# Fitting an antibody to the tRNA splicing ligase of Methanococcus maripaludis

This site on the Methanococcus maripaludis tRNA splicing ligase mixes aromatic and aliphatic side chains with acidic and basic ones. A binder must cover the greasy surfaces without burying a charge or polar group that has no partner.

Target sequence: MKVKIGDFISKNGYVIYIIKIHQNGLIRGFSNYSGFPELIYESNLDGYEQVLREDLSRIDISEINRAITNYNNLKTTVNEVPLVV

Starting antibody Fv: VH: EVQLLESGGGLVQPGGSLRLSCAASGFTFDVYLMSWVRQAPGKGLEWVSSIFWDPDETYYADSVKGRFTISRDNSKNTLYLQMNSLRAEDTAVYYCARLLVFNIESLTEDDVWGQGTTVTVSS VL: QAVLTQPASLSASPGASASLTCTLRSGFNVGYYIIYWYQQKPGSPPQYLLRYKSDSFKQQGSGVPSRFSGSKDASANAGILLISGLQSEDEADYYCMIFHNYRVVFGGGTKLTVL

Backbone model:
């Protein structure tokens, strides 16, 4: 499975919004599960599917945006991660 | 199979320094958030510090900020806590912990605690 | 002003059920948090029991009996640890925990006595 920045991927209702992919294959994103950034290796994507933004529920987007908001508030950086619209 | 083993505790005078280590095995250490949690005699659990896979992403309880430094060596699967300017209230058992807060693969994995190492700060 | 509040002690009879509460401070919504539960016996480190976000997002610790379960009471703004069929070995300290703003927050703990 090949993924890129900006993709949404899902497994069993768990959704990850991908914001960074490192050269070593480590993916950083935000999920509908925790209020923290997600970390996963590309090699561990078995069972994940790409999903379209328009197919995500309001609850999923709200949880992902809560995680992004928490991240932006703590990092206080010039380059904040934009919320999912 | 997942194991965390703390070391480096001991008796130290107020104002002194001590470095704790936690040897980790049985998991891919470099992608997990790692934490130190302490427990003073007869008291509850108190979070001390956490570090992300990126060693520059560190977080501290207000009570230790500026005095303690968390670090990790991913090549040695080892977590560290450098404790400076120690005070009597820092006396506690210090636990190394893998507390699973993010990473969807952890939906099937357990949080793990070490056995603890005792730090006593006494005049 | 504590973020998580647990009753200091609770007693229950063998075979009964115990409901341990972990109440979030006003301004927090228990629905947003994963509630973690740990058991600690004297002289031992804490042991992981389970975590609960919702019925869709929960995990039971390996080897933890099914008589331990997690839930939430939204009207009380609380996480709940239910222990049914109480046994004498369930006598222990119980801690709840949440992650909030990249910080780990523990409750004060509940000492469960089985009489």

Binder residues are marked HC (heavy chain) or LC (light chain) and numbered sequentially along each chain. All structures and binding changes here come from computational prediction, and none is measured. Each mutant is built on the current lead, initially the starting design, and compared with it.

## LC His100→Phe

LC His100, in CDR-L3, only grazes target Phe36. Should we expect phenylalanine here to boost binding?

Result: No, expect a decline. The mutant cannot be placed reliably on the target, and the faint original contact does not explain the loss.

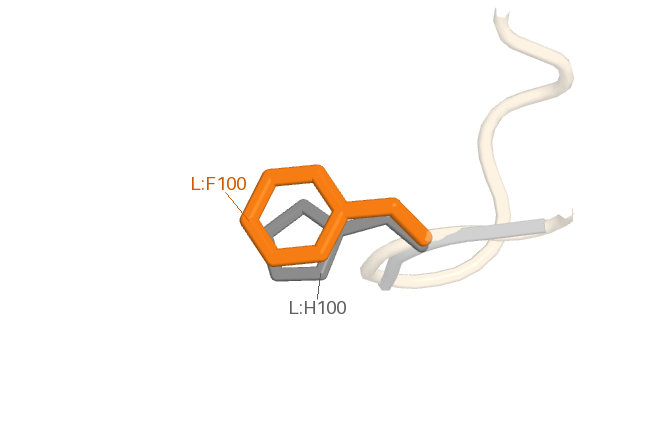
LC His100→Phe, with the old side chain gray and the new one orange; target residues, blue in other close-ups, are too distant to appear. Only one of the repeated predictions is pictured each time, with dashes for its possible hydrogen bonds; the description keeps to bonds found in a majority of the models.

## HC Glu105→Asp + LC Phe99→Pro + LC Tyr102→His

HC Glu105, in CDR-H3, brushes target Ile40 and Asn44. In CDR-L3, LC Phe99 rests on target Phe36, while LC Tyr102 covers target Phe36, Pro37, Tyr71 and Leu74. What is the likely effect of changing all three?

Result: Likely a large loss in binding. No dependable bound structure emerges. Disrupting the aromatic cover of target Phe36 is a plausible cause, though no single substitution can be blamed.

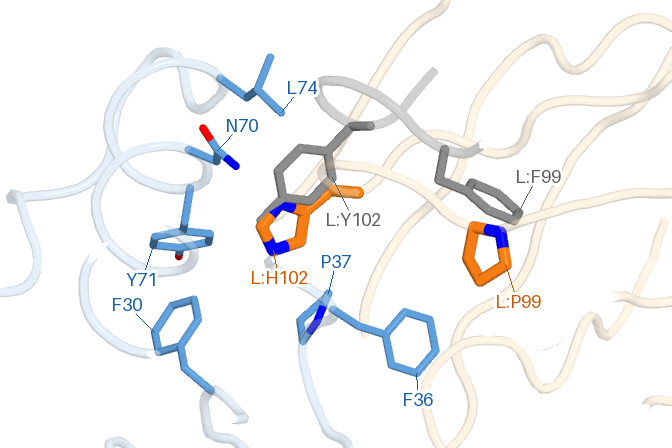
LC Phe99→Pro + LC Tyr102→His near target Phe36, Pro37, Tyr71 and Leu74.

## HC Ile104→Ala

HC Ile104, in CDR-H3, sits against target Tyr14, Ile16, Ile40 and Tyr48, with a backbone hydrogen bond to target Glu38. If we introduce alanine, does binding go down?

Result: No, predicted binding goes up, and this mutant becomes the current lead. Alanine keeps the backbone bond and still touches target Tyr14 and Ile40, while HC Glu105 gains a hydrogen bond to target Asn44. The methyl side chain may let the loop settle more favorably.

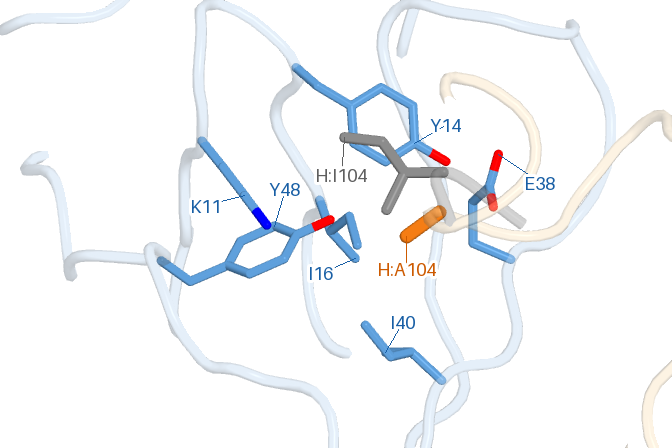
HC Ile104→Ala among target Tyr14, Ile16, Glu38, Ile40 and Tyr48.

## LC Tyr32→Phe

LC Tyr32, in CDR-L1, lies against target Arg66. Should we expect removing its hydroxyl to boost binding?

Result: No, a decline is predicted. Phenylalanine still meets target Arg66 and adds a backbone hydrogen bond to it, and LC Tyr102 picks up target Tyr71. However, HC Asp30 loses a hydrogen bond to target Tyr41, which may contribute to the decline.

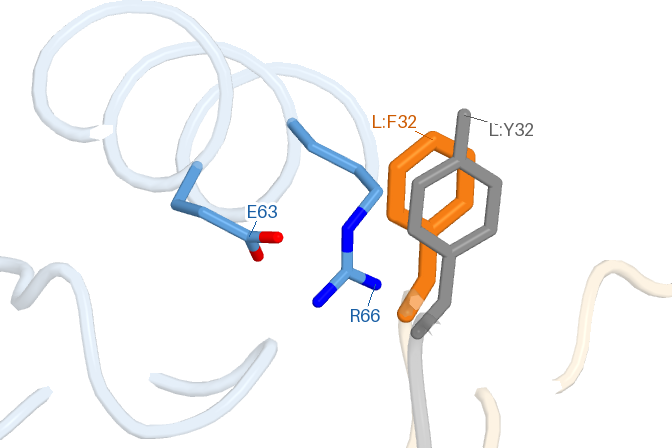
LC Tyr32→Phe beside target Glu63 and Arg66.

## LC Lys53→Asn

LC Lys53, in CDR-L2, forms a salt bridge with target Glu63 and a hydrogen bond to the backbone of target Tyr33, though it lies near the like charge of target Arg66. What is the likely effect of asparagine?

Result: Likely a steep loss in binding, with no trustworthy placement on the target. Short, neutral asparagine cannot form the salt bridge, which probably outweighs any relief from repulsion.

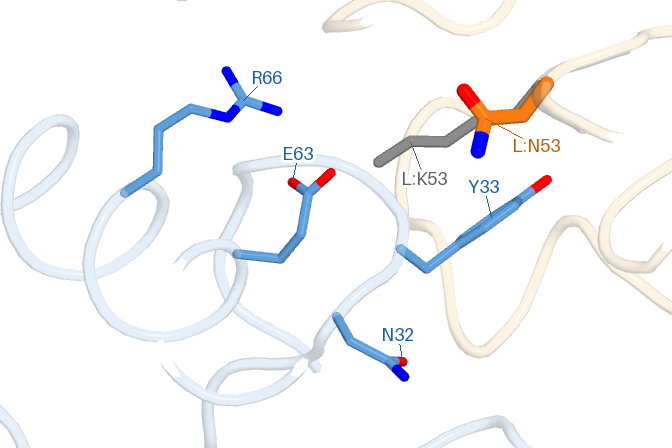
LC Lys53→Asn, overlaid on the lead's pose, with target Asn32, Tyr33, Glu63 and Arg66.

## LC Tyr102→Glu

In the current lead, LC Tyr102 contacts target Phe36, Pro37 and Leu74. If we introduce glutamate, does binding go down?

Result: Yes, predicted binding drops sharply, and the bound geometry is uncertain. A carboxylate is costly to strip of water, so it probably makes a poor replacement for a ring on this nonpolar patch.

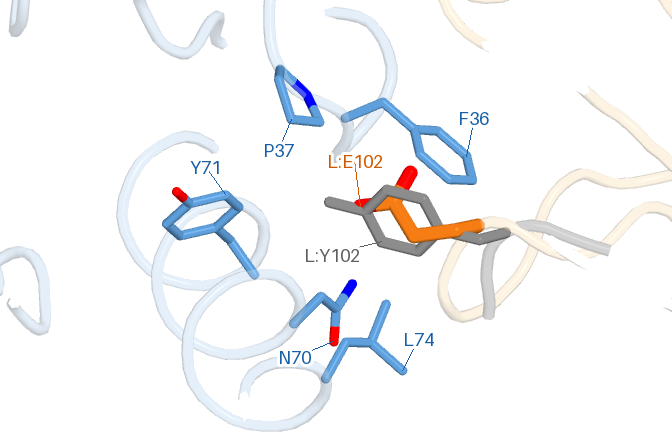
LC Tyr102→Glu near target Phe36, Pro37, Tyr71 and Leu74.

## HC Phe52→Tyr + LC Asn29→Asp + LC Tyr32→Phe

HC Phe52, in CDR-H2, touches target Phe36. In CDR-L1, LC Asn29 has no consistent target partner and LC Tyr32 meets target Arg66. Should we expect this trio to boost binding?

Result: No, expect little change, and the current lead stays. Both rings keep their partners, and LC Asp29 finds none. LC Phe32 adds contact with target Glu63 and a backbone hydrogen bond to target Arg66. Since LC Tyr32→Phe alone is unfavorable, one or both companions may offset it.

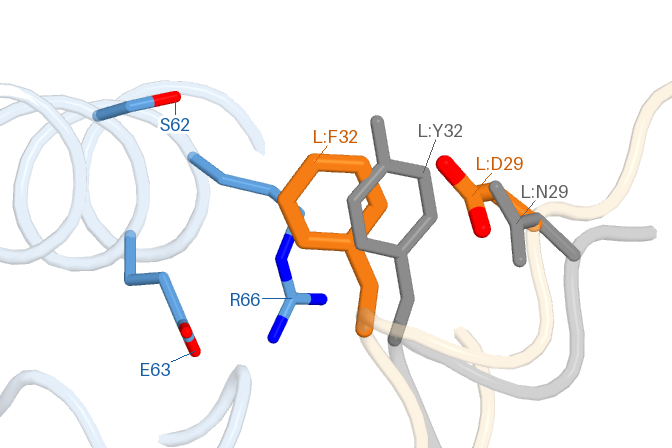
LC Asn29→Asp + LC Tyr32→Phe with target Ser62, Glu63 and Arg66.

## LC Arg51→Ile

LC Arg51 is a framework residue that hydrogen-bonds to target Tyr33. What is the likely effect of isoleucine?

Result: Likely a large loss in binding. The mutant has no well-defined binding mode. Isoleucine's side chain cannot donate a hydrogen bond, which may leave target Tyr33 without a useful partner.

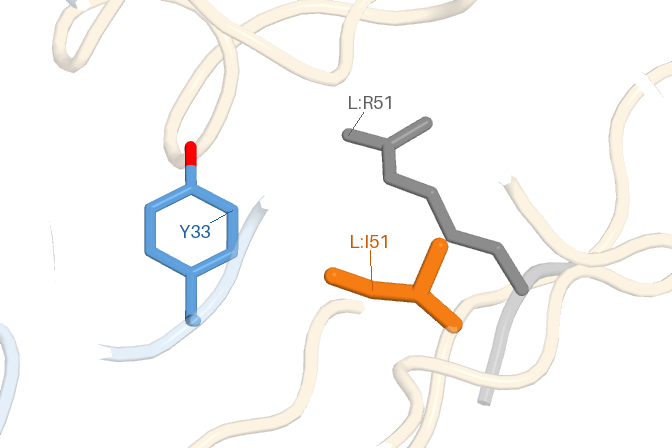
LC Arg51→Ile beside target Tyr33.

## HC Asn103→Asp

HC Asn103, in CDR-H3, makes a backbone hydrogen bond to target Glu38. If we introduce aspartate, does binding go down?

Result: Yes, modelled binding falls steeply, and no reliable complex emerges. Aspartate has nearly the same shape as asparagine, so the likely trouble is its negative charge near the acidic target Glu38.

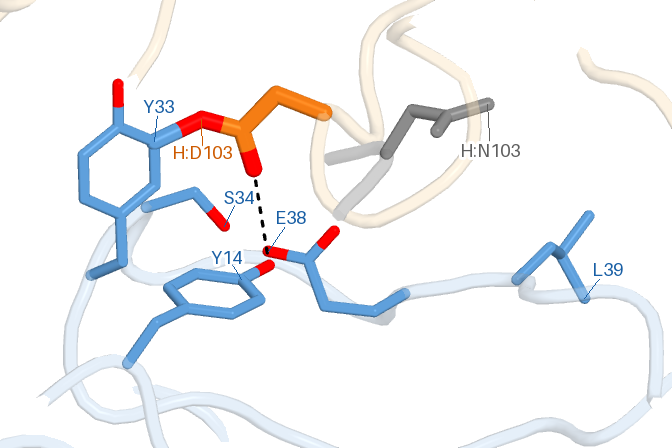
HC Asn103→Asp among target Tyr14, Tyr33, Ser34, Glu38 and Leu39.

## LC Lys53→Tyr

LC Lys53 links target Glu63 and the backbone of target Tyr33. Should we expect tyrosine to boost binding?

Result: No, expect a severe decline, with the new contacts unresolved. Tyrosine reaches farther than asparagine but is also neutral, which suggests that length cannot replace lysine's charged tip.

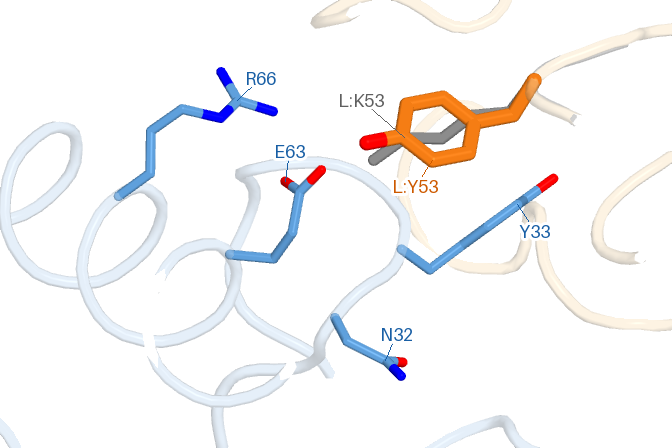
LC Lys53→Tyr, overlaid on the lead's pose, with target Asn32, Tyr33, Glu63 and Arg66.

## LC Arg51→Ser

The current lead retains the hydrogen bond from LC Arg51 to target Tyr33. What is the likely effect of serine?

Result: Likely a major loss in binding, without a dependable pose. Serine is polar but probably too short to make the bond. Taken with isoleucine, it points to a need for arginine's reach or charge in this lead.

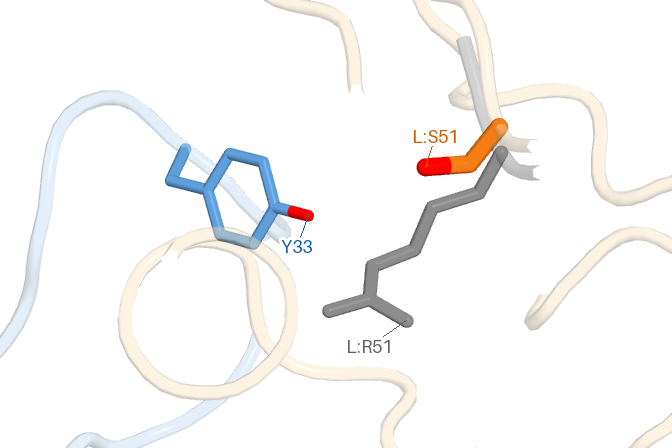
LC Arg51→Ser, overlaid on the lead's pose, beside target Tyr33.

## HC Ala104→Val

HC Ala104 touches target Tyr14 and Ile40, and its backbone bonds to target Glu38. If we introduce valine, does binding go down?

Result: Yes, a sharp drop is predicted, and the antibody's placement becomes uncertain. Simple crowding is an incomplete explanation, since the larger isoleucine, also branched, does fit here in the starting design. The contacts do not reveal why valine fares so poorly.

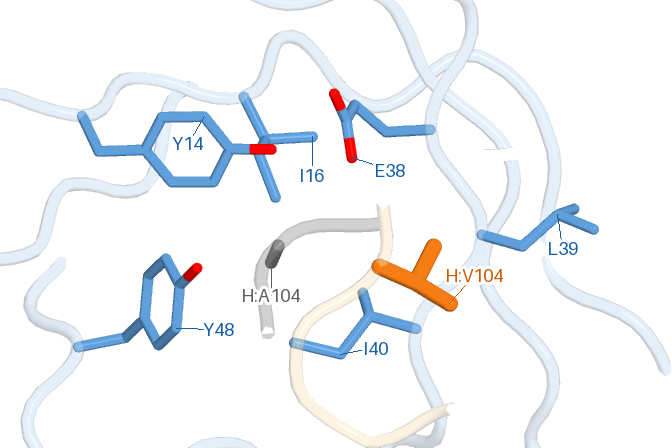
HC Ala104→Val among target Tyr14, Ile16, Glu38, Ile40 and Tyr48.

## HC Trp53→Gln

HC Trp53, in CDR-H2, leans on target Leu39. Should we expect glutamine to boost binding?

Result: Yes, a boost is likely, and this mutant becomes the current lead. Glutamine still touches target Leu39 and also hydrogen-bonds to its backbone. A slim, flexible amide may suit this strand better than a bulky indole.

The pose shifts too. HC Phe52 reaches target Leu39, HC Asn103 gains a backbone hydrogen bond to target Tyr14, and HC Ala104 trades target Ile40 for target Lys11. Hydrogen bonds from HC Asp30 to target Tyr41 and from the HC Val101 backbone to target Ser34 disappear, so the gain may reflect the whole rearrangement.

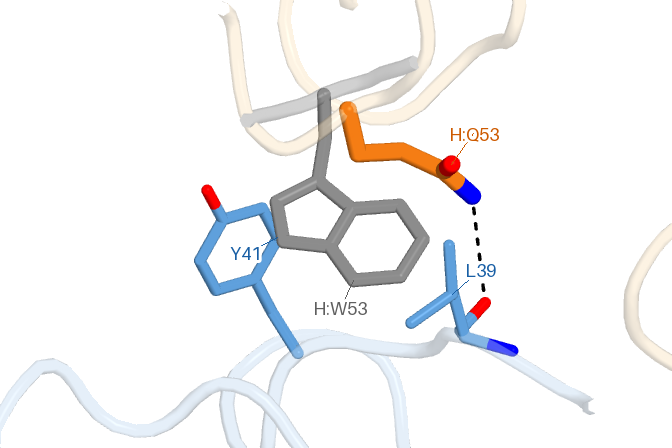
HC Trp53→Gln near target Leu39 and Tyr41, with the earlier binder overlaid on the new pose.

## HC Gln53→Tyr + LC Arg51→Leu + LC Lys53→Arg

HC Gln53 bonds to the backbone of target Leu39, LC Arg51 now only skims target Tyr33, and LC Lys53 still holds target Glu63 and Tyr33. What is the likely effect of these substitutions together?

Result: Likely a large loss in binding, with no reliable structure. Tyrosine removes the amide, leucine removes a charge, and arginine reshapes the salt-bridging group. Any of them could be responsible.

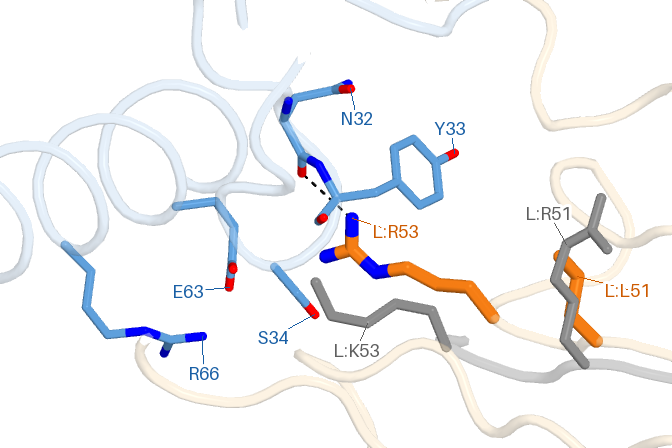
LC Arg51→Leu + LC Lys53→Arg near target Tyr33, Glu63 and Arg66.

## HC Asp30→Glu + HC Phe52→Tyr + LC His100→Asp

HC Asp30, in CDR-H1, grazes target Tyr41, HC Phe52 rests on target Leu39, and LC His100 has no lasting target contact. If we introduce all three substitutions, does binding go down?

Result: No, predicted binding rises, and all three pass into the current lead. HC Tyr52 stays on target Leu39, neither acidic residue engages the target consistently, and HC Phe102 gains contact with target Ser34. These small changes do not clearly explain the gain, and no substitution earns sole credit.

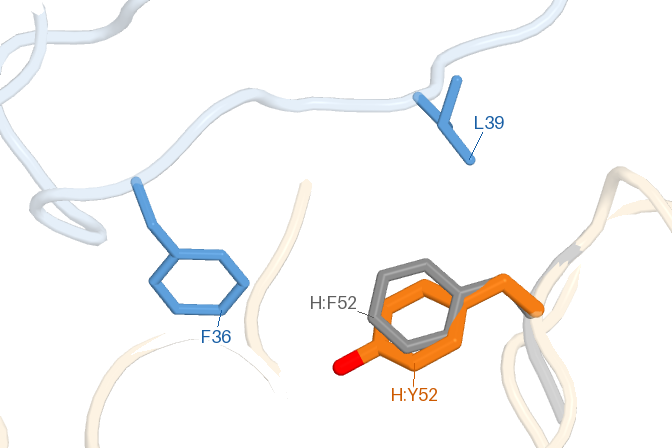
HC Phe52→Tyr beside target Phe36 and Leu39.

## HC Ala104→Trp + LC Asn101→His + LC Tyr102→Val

HC Ala104 now sits against target Lys11 and Tyr14, with a backbone hydrogen bond to target Tyr48. LC Asn101 and LC Tyr102, in CDR-L3, both touch target Phe36. Should we expect this combination to boost binding?

Result: No, expect a steep decline. The complex is too uncertain to inspect. Tryptophan may crowd CDR-H3, or the LC substitutions may spoil the fit around target Phe36.

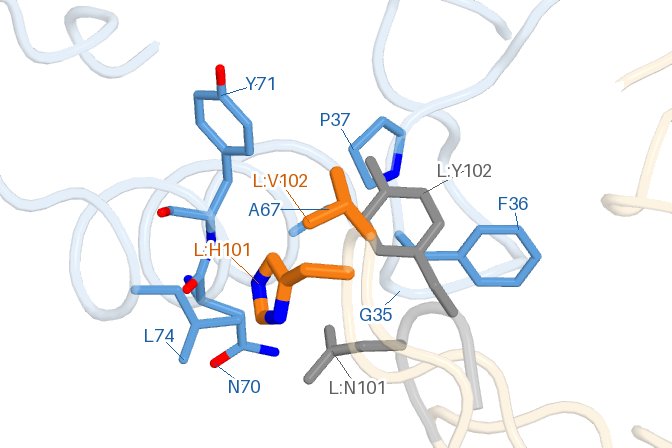
LC Asn101→His + LC Tyr102→Val near target Phe36, Pro37, Tyr71 and Leu74.

## LC Lys53→Tyr + LC Phe57→Met + LC Asn101→Tyr

In CDR-L2, LC Lys53 engages target Tyr33 and Glu63, and LC Phe57 covers target Asn32 and Tyr33. LC Asn101 touches target Phe36. What is the likely effect of replacing all three?

Result: Likely a major loss in binding, with no settled pose. LC Lys53→Tyr is very damaging alone in an earlier lead and may suffice here, leaving the effects of the other two unknown.

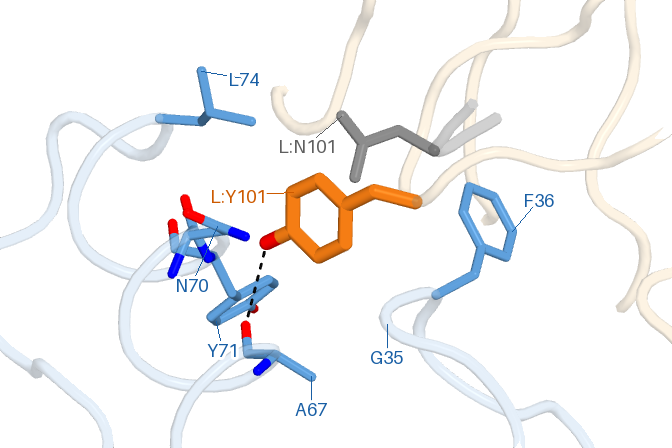
LC Asn101→Tyr near target Gly35, Phe36, Asn70 and Leu74.

## LC Asn101→His

LC Asn101 lies against target Phe36. If we introduce histidine alone, does binding go down?

Result: Yes, predicted binding drops sharply, and the mutant cannot be positioned with confidence. The ring may fit poorly where the smaller amide sits. This substitution could by itself account for the loss in the triple mutant that contains it.

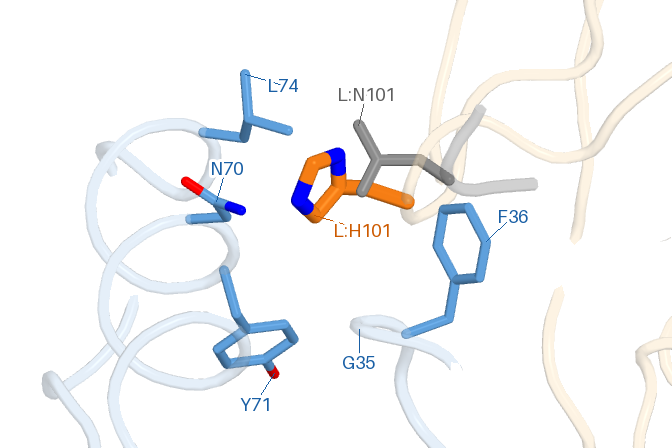
LC Asn101→His near target Gly35, Phe36, Asn70, Tyr71 and Leu74.

## The design and the site's preferences

The best design overall carries HC Asp30→Glu + HC Phe52→Tyr + HC Trp53→Gln + HC Ile104→Ala + LC His100→Asp. Its predicted binding is far better than that of the starting design, and its interface is modelled with confidence.

Final sequence: VH: EVQLLESGGGLVQPGGSLRLSCAASGFTFEVYLMSWVRQAPGKGLEWVSSIYQDPDETYYADSVKGRFTISRDNSKNTLYLQMNSLRAEDTAVYYCARLLVFNAESLTEDDVWGQGTTVTVSS VL: QAVLTQPASLSASPGASASLTCTLRSGFNVGYYIIYWYQQKPGSPPQYLLRYKSDSFKQQGSGVPSRFSGSKDASANAGILLISGLQSEDEADYYCMIFDNYRVVFGGGTKLTVL

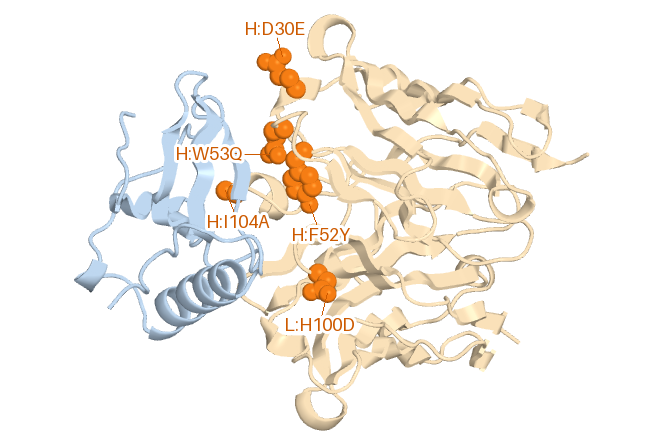
The whole final complex, with the target pale blue, the binder pale orange and side chains that differ from the start as orange spheres.

The predictions favor a binder that surrounds target Tyr33 and Phe36. Around target Phe36, they support rings at HC Phe102, LC Phe99 and LC Tyr102, plus the small amide of LC Asn101. Around target Tyr33, HC Leu107, LC Ile34 and LC Phe57 supply nonpolar cover, while LC Lys53 ties that residue's backbone to target Glu63. Several of these roles rest on modelled contacts alone, as does the salt bridge from HC Glu57 to target Arg28.

Along the target's strands, the predictions favor modest side chains and hydrogen bonds involving backbone: glutamine at HC 53 for target Leu39, neutral asparagine at HC 103 beside target Glu38, and alanine at HC 104 against target Lys11 and Tyr14. They also favor keeping LC Tyr32 against target Arg66 and retaining LC Arg51, although its contact fades after the pose shifts.

They argue against acids at HC 103 or LC 102, neutral replacements for LC Lys53, valine at HC 104, phenylalanine at LC 100 and histidine at LC 101.